Client: The target is the DNA repair protein RecO from Bacillota: MFIESKGVVIRQTKYSESDRILTIFTKDKGKIQAIAKGARKPKSKLISSTETFCYSEFILYKGKSLYNINQGDVIDSFYSLREDIYKLSYATYILELVDSSLLDEEPNDILFELLVKTLKILSEAKGNYKKLLLAFQIKYISFIGYKPQLNQCVNCGNDLTNNIRFNIIQGGTVCENCFSNSTYEKDVKHTTVNNMRKLMYSKLDELKDIDIDKNEEQKIEEVIMMYITSHIEKKRFKSLEFIKTLEC

The starting minibinder is: HKMTKDMKRIYKQGERELHEIGRKKGIVTQENLIEVIRRVIERLIESKVGNEEDRQKRLEMARELREVFL

Structure prediction before any mutation:
């Protein structure tokens, strides 16, 4: 029985001299493990579609433990991601983040479309990748079920006060009447929250029209990363640490 | 800054090598990427440009490249 689905290769390993085992995030079947028989052979029709980052239409056959790739028709390889160590590092982090939150064979269509769009924009970008990454991260955490409350106090539901914090555990902004003195609560400015809203709700194509200074980008990154790591199992991303080294 | 001129030159050389592979073959495989990254690491380690602080930055960068991509 053949199954058709769009998919992005998010991880690959050598299985044998001629075969690859892939982790594919598919639109219709979620995260799957697949074998690409003969994909390492020089004349294989599967070479391109089985490379990491590649977005393809797959024809799959489900075996006992692994899907078998019968056919892969490349939609977009995101070729330039591999030519620029900055793009490569950002794309690597994005895939690691997506992979860390996906359960086997559970579709998430909105996250799938976010991933494809993000990789496309990154592949075409000529610099200034941080804003794209921040937008990806806040949308990502929202689309896996942890959308932060940025419009009212997450504790009491009232309008935000002049002084506000972001509570990582409760998942949103808190008014000063609801402040706790925990390490899970961070002082934030209204401008920071406004920028987080813009990143959350704007289309990725519209990010070029949003100006955020570097100090604000760093504050947003700090808050977003603490929030993400409090809700997913993976706590450390070596690819992200490397990106910080590149951005000196 | 963490990135010196010498480190940027070494990265640019790696990028040119990847571009040439893609131009000739129409694809950059994972194996191609790994080989270029290994060469970048080698050049970072072997460069003698600058002082000891510059050398330590290159060695740290080489270690990080290995951890992330290899």
């Amino acid at each position: 029985m053949f199954i058709e689905s769009k998919g992005v290769v998010i991880r690959q390993t050598k299985y044998s001299e001629s075969d690859r085992i892939l982790t594919i995030f598919t639109k219709d079947k979620g995260k799957i493990q697949a074998i690409a028989k003969g994909a390492r052979k020089p004349k294989s029709k599967l070479i391109s579609s089985t490379e990491t980052f590649c977005y393809s239409e797959f024809i799959l056959y489900k075996g006992k433990s692994l899907y078998n790739i019968n056919q892969g028709d490349v939609i977009d390889s995101f070729y330039s991601l591999r030519e620029d160590i900055y793009k490569l590092s950002y794309a690597t982090y994005i895939l690691e983040l997506v992979d860390s939150s996906l359960l086997d064979e559970e579709p998430n269509d909105i996250l799938f479309e976010l991933l494809v769009k993000t990789l496309k924009i990154l592949s075409e970008a000529k610099g200034n990748y941080k804003k794209l990454l921040l937008a990806f991260q806040i949308k990502y955490i929202s689309f896996i079920g942890y959308k932060p409350q940025l419009n009212q106090c997450v504790n009491c539901g009232n309008d935000l006060t002049n002084n506000i914090r972001f509570n990582i555990i409760q998942g949103g902004t808190v008014c000063e009447n609801c402040f706790s003195n925990s390490t899970y609560e961070k002082d934030v400015k209204h401008t920071t929250v406004n920028n987080m809203r813009k990143l959350m709700y704007s289309k990725l194509d519209e990010l070029k029209d949003i100006d955020i200074d570097k100090n604000e980008e760093q504050k947003i990154e700090e808050v977003i990363m603490m929030y993400i790591t409090s809700h997913i199992e993976k706590k450390r991303f070596k690819s992200l640490e490397f990106i910080k080294t590149l951005e000196c | 800054h963490k990135m010196t001129k010498d480190m940027k030159r070494i990265y640019k050389q790696g990028e040119r090598e990847l571009h040439e592979i893609g131009r000739k073959k129409g694809i950059v495989t994972q194996e191609n990427l790994i080989e270029v990254i290994r060469r970048v690491i080698e050049r970072l380690i072997e460069s003698k440009v600058g002082n000891e602080e510059d050398r330590q930055k290159r060695l740290e960068m080489a270690r990080e490249l290995r951890e992330v991509f290899l």

Consultant: Every structure and binding outcome discussed here is a computational prediction, not a measurement.

Client: The first trial is V28R. Binder V28 sits in a loop against target Y79 and R82. Would the predicted complex be more or less stable?

Consultant: Less stable. The variant cannot be placed reliably, so its contacts are unknown. A positive charge beside target R82 may be unwelcome.

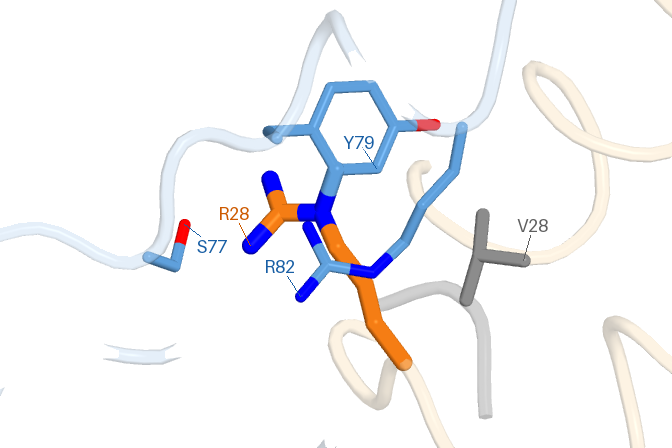
V28R near target Y79 and R82, with the old side chain gray, the new one orange and target residues blue. The close-ups each come from a single predicted structure, whose polar contacts are dashed; the text follows the consensus of the predictions, so the two can differ.

Client: Binder K2, in the N-terminal loop, touches target T245 and C248. For predicted binding, is K2L an improvement or a regression?

Consultant: Neither; it performs on par, and K2 stays. Leucine touches only T245, suggesting that neither the charge nor the C248 contact matters much.

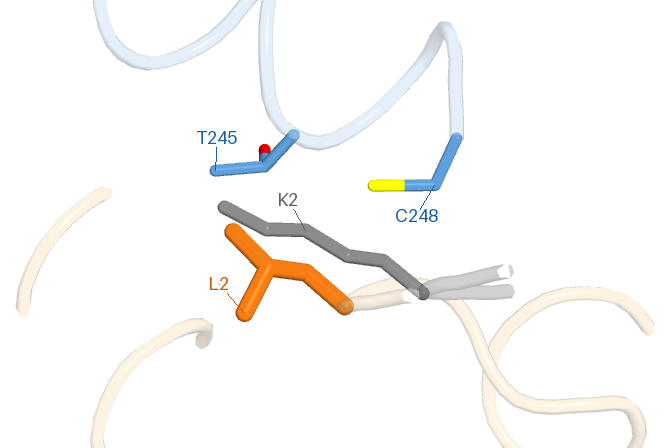
K2L beside target T245 and C248.

Client: F69, in the binder's third helix, rests against target L88, S89 and F242. With F69E, does the modelled binder hold on any differently?

Consultant: Yes, it is predicted to lose much of its hold, with no dependable placement. This largely nonpolar patch probably suits an aromatic ring far better than a charge that must shed water to enter.

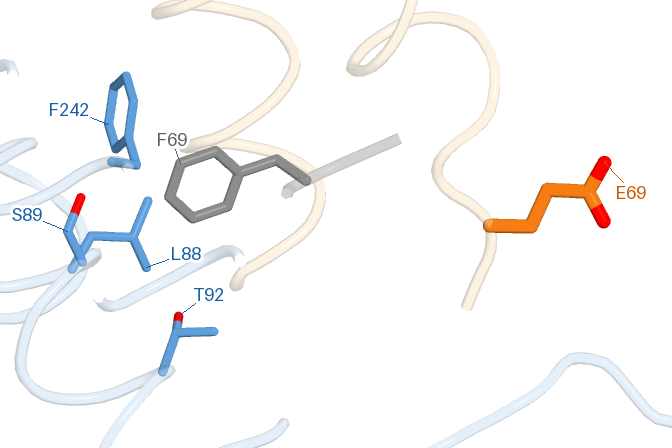
F69E laid onto the earlier pose, with target L88, S89, T92 and F242.

Client: Binder Q30, in the second helix, touches target Q12 and makes a backbone hydrogen bond to target E51. Would Q30V make the computed complex more or less stable?

Consultant: Much less stable, and its position becomes uncertain. Valine branches close to the backbone, so it may distort the start of the helix as well as removing a polar contact.

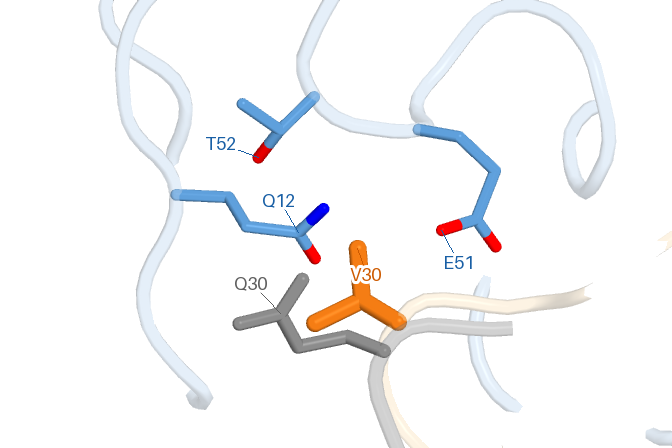
Q30V with target Q12, E51 and T52.

Client: H19, in the binder's first helix, touches and hydrogen-bonds to target E83. Is H19K expected to improve binding or set it back?

Consultant: A large predicted improvement, making this the best design so far. Lysine still lies against E83, and binder I27 gains contacts with target E51 and R82. A flexible, positive side chain plausibly suits the acidic E83 and lets the nearby loop settle.

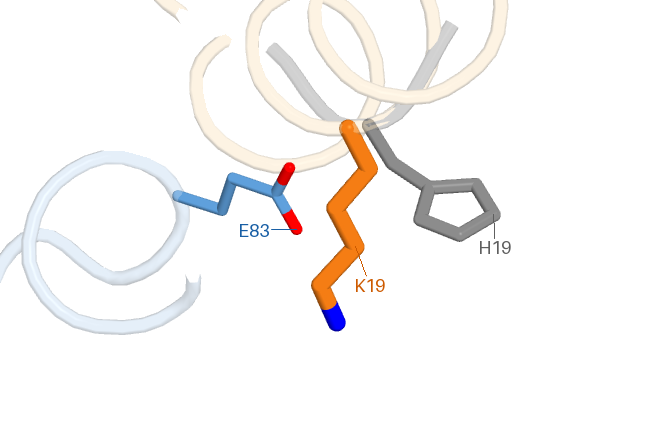
H19K beside target E83.

Client: With K19 carried forward, binder loop residue I27 meets target S48, E51 and R82. Does I27V change the predicted hold?

Consultant: Yes, it weakens greatly. Valine only grazes target I47, S48 and E51. It is just one carbon smaller, so isoleucine's extra reach appears important.

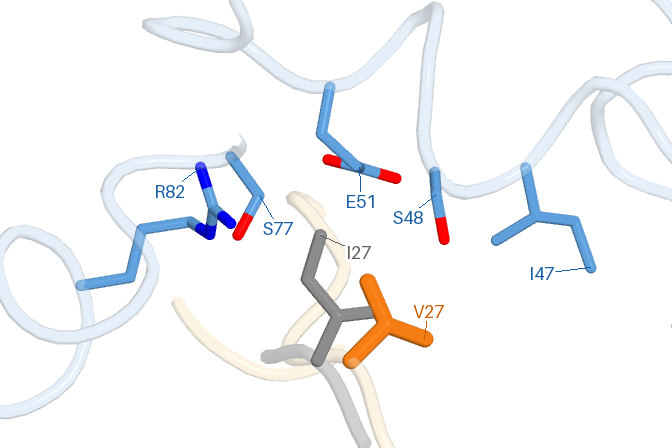
I27V among target I47, S48, E51 and R82.

Client: Binder E15, in the first helix, touches target D84 and I85 and hydrogen-bonds to the I85 backbone. With E15N, would the modelled complex be more or less stable?

Consultant: More stable, so N15 is carried forward. Asparagine keeps the hydrogen bond and the D84 contact, probably while relieving repulsion between two acids. Binder Q30 also gains a hydrogen bond to target R20, and binder I37 reaches target I85.

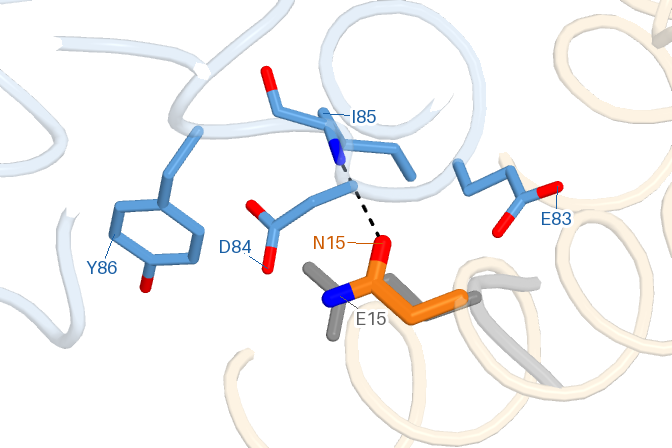
E15N with target E83, D84, I85 and Y86.

Client: Binder N15 now touches target D84 and bonds to the I85 backbone. Is N15H a predicted improvement or a regression?

Consultant: A regression. Histidine keeps that bond and touches target D84, I85 and Y86, but binder Q30 loses its bond to target R20. The larger ring may nudge the binder out of its preferred fit despite the added contact.

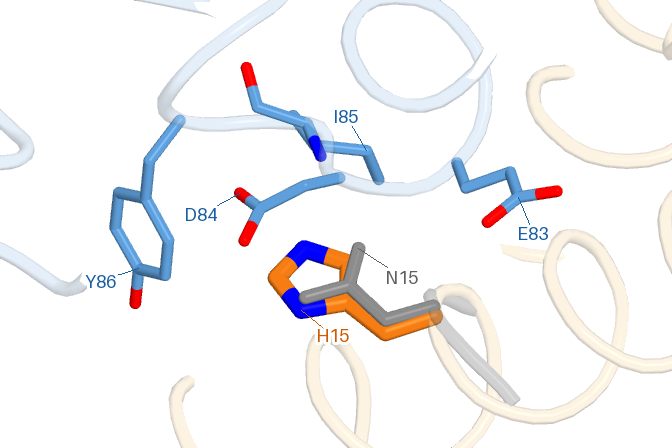
N15H with target D84, I85 and Y86.

Client: If N15I replaces that same asparagine beside target D84 and I85, is the binder expected to hold on differently?

Consultant: Yes, its predicted hold is far weaker, and no trustworthy arrangement emerges. Isoleucine's side chain cannot hydrogen-bond to the target backbone, and its branching may also crowd the site.

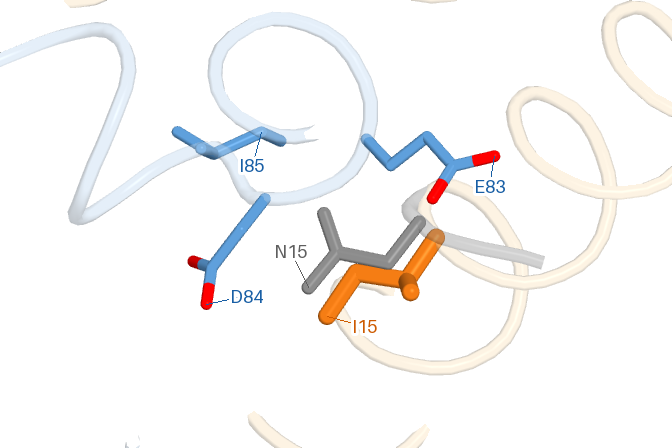
N15I near target E83, D84 and I85.

Client: Binder L33, in the second helix, touches target R82 and L88, while binder F69 meets L88, S89 and F242. Would L33G+F69L leave the predicted complex more or less stable?

Consultant: Much less stable. Glycine hardly reaches target L88, and L69 only brushes target K238 and S239. The binder shifts, with its Y11 moving from target L246 toward D84 and Y86. Lost hydrophobic bulk is the likely cause, though the two substitutions cannot be separated.

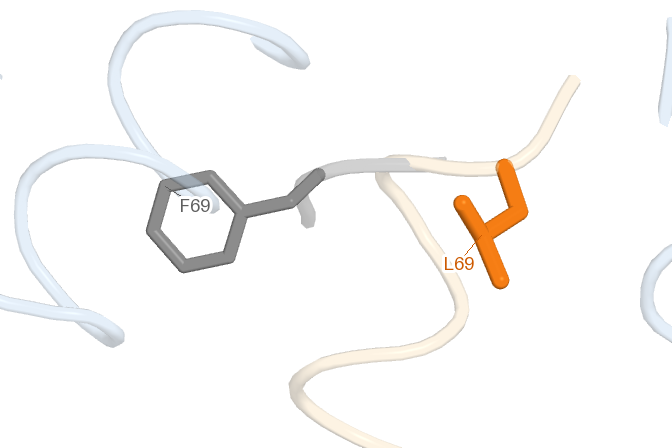
F69L with the old binder laid onto the new pose and no target residue close enough to draw.

Client: Back at binder N15, with its target D84 contact and I85 backbone bond, is N15A an improvement or a regression in computed binding?

Consultant: A large regression. Alanine touches D84 but loses the bond, and binder I27 loses contact with target R82, as does the V28 backbone. Since small alanine and bulky isoleucine both fare badly, the hydrogen bond probably matters more than size.

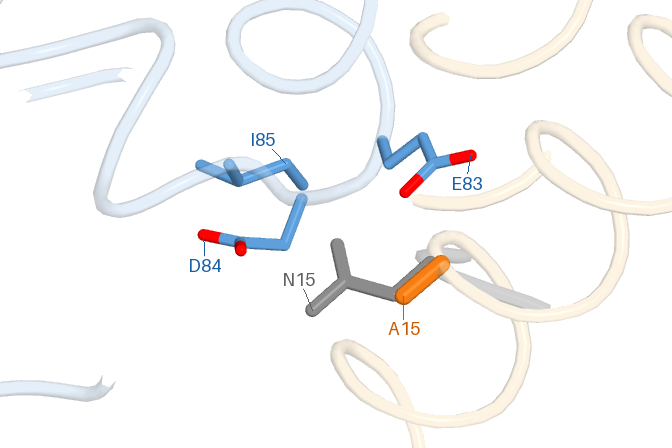
N15A near target E83, D84 and I85.

Client: In the binder's loop, V28 touches target R82 and bonds to it through the backbone, while T29 skims target I47 and E51. Does V28Y+T29W alter the modelled hold?

Consultant: Yes, it drops sharply. Y28 touches R82 without the backbone bond, and W29 lies against target R40, P42 and I47. Binder I27 loses target S48, E51 and R82, so together the large rings may pull the loop out of position.

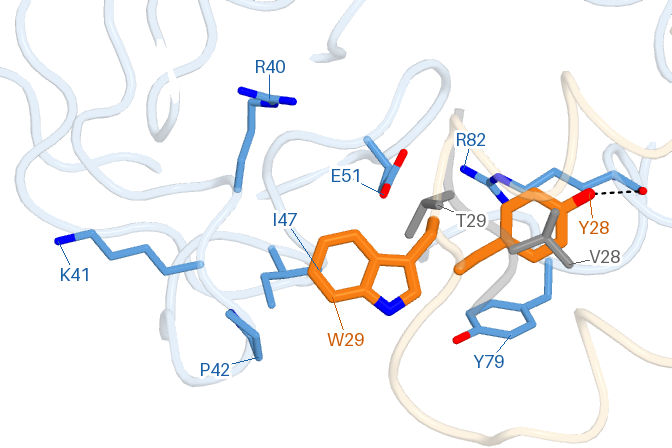
V28Y+T29W with target R40, P42, I47, E51, Y79 and R82.

Client: Binder K2 touches target C248, and binder E64, in the third helix, only grazes target E241, F242 and T245. Would K2R+E64Q make the predicted complex more or less stable?

Consultant: About equally stable, so neither is kept. R2 still touches C248, while Q64 meets F242 and hydrogen-bonds to T245. Binder Q30 loses its bond to target R20, which may offset those gains.

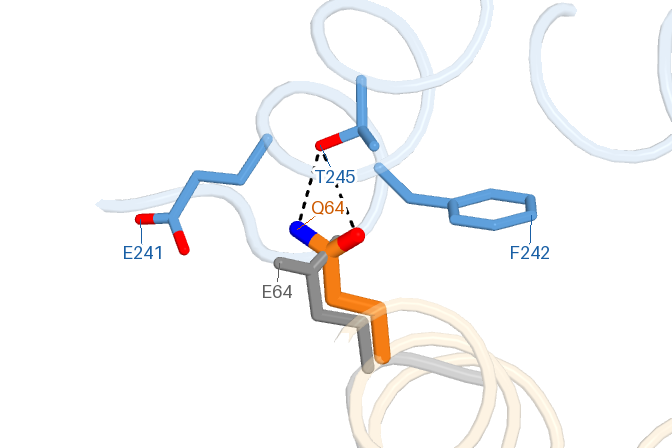
E64Q beside target E241, F242 and T245.

Client: Binder Y11, in the first helix, contacts target I85, F242 and L246, and E64 still makes only glancing contact. Is Y11L+E64M a predicted improvement or a regression over the best design so far?

Consultant: An improvement, and both are carried forward. L11 nestles against target I85 and Y86, and M64 lies along target E241, F242 and T245. Binder L33 loses target R82, and binder M61 loses T245. Methionine plausibly helps by covering F242 and removing an acid near E241, but neither substitution can take the credit alone.

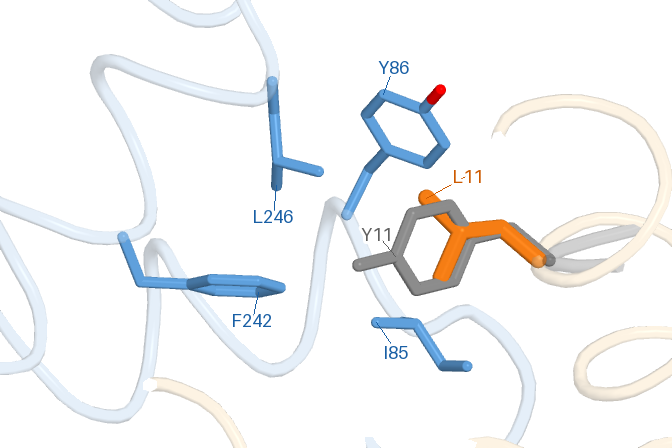
Y11L with target I85, Y86, F242 and L246.

Client: Binder K19 now hydrogen-bonds to the backbone of target E83. Binder E31, in the second helix, forms salt bridges with target R20 and R40, close to the like-charged E51. Does K19Y+E31W change the expected hold?

Consultant: Yes, it is predicted to be far weaker. Y19 touches E83 without the bond, W31 finds no lasting contact, and binder L11 loses target I85 and Y86. Losing either charged side chain, or adding the bulk, could be responsible.

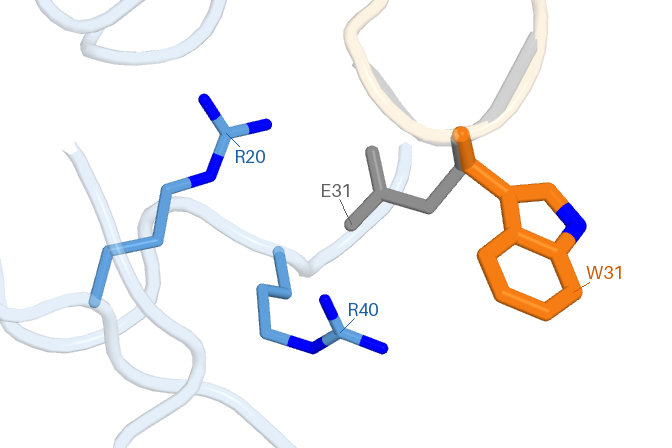
E31W near target R20 and R40.

Client: If E31Y alone replaces that glutamate bridging target R20 and R40, would the computed complex be more or less stable?

Consultant: About equally stable, so E31 stays. Tyrosine makes no consistent target contact, while binder E67 gains a salt bridge with target K238 and binder L33 regains target R82. The E31 bridges seem dispensable or replaceable. That casts suspicion on K19Y in the previous trial, although tryptophan may behave differently from tyrosine at position 31.

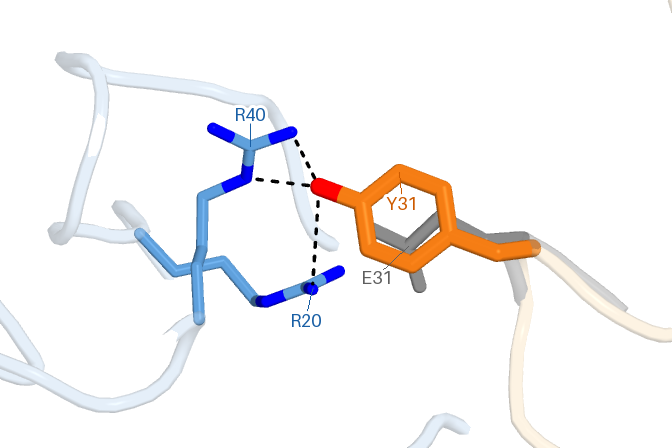
E31Y near target R20 and R40.

Client: Which design is best overall?

Consultant: The one carrying Y11L+E15N+H19K+E64M, which is predicted to bind far better than the start and has a confidently modelled interface: HKMTKDMKRILKQGNRELKEIGRKKGIVTQENLIEVIRRVIERLIESKVGNEEDRQKRLEMARMLREVFL

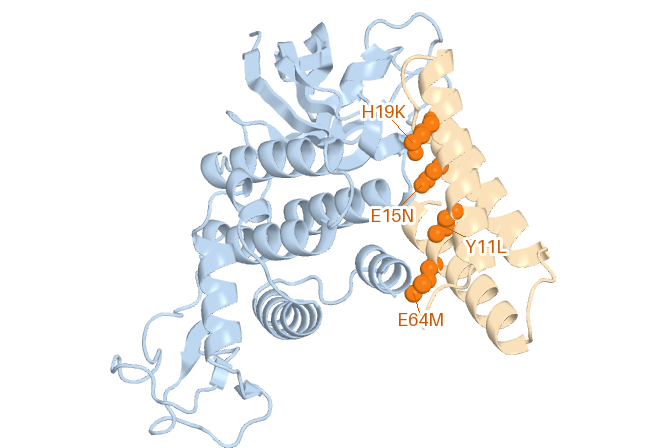
The final complex, with the target pale blue, the binder pale orange and the side chains changed from the start as orange spheres.

Client: What does this target want from a binder?

Consultant: The predictions favor nonpolar side chains over target I85, Y86, L88 and F242, supplied here by binder residues including L11, L33, M64 and F69. The evidence for the first three comes only from paired substitutions. Beside the target's acidic E83 and D84, they favor lysine at binder position 19 and asparagine at 15, which is compact, neutral and able to bond to the I85 backbone. Along target S48, E51 and R82, they favor keeping binder I27, V28 and Q30. Binder positions 2 and 31 appear more tolerant.

The predictions argue against an acid at binder position 15 or 69, a nonpolar side chain at 15, valine at 27 or 30, and arginine at 28. They also disfavor shrinking 33 and 69 together, or placing large aromatic rings at both 28 and 29.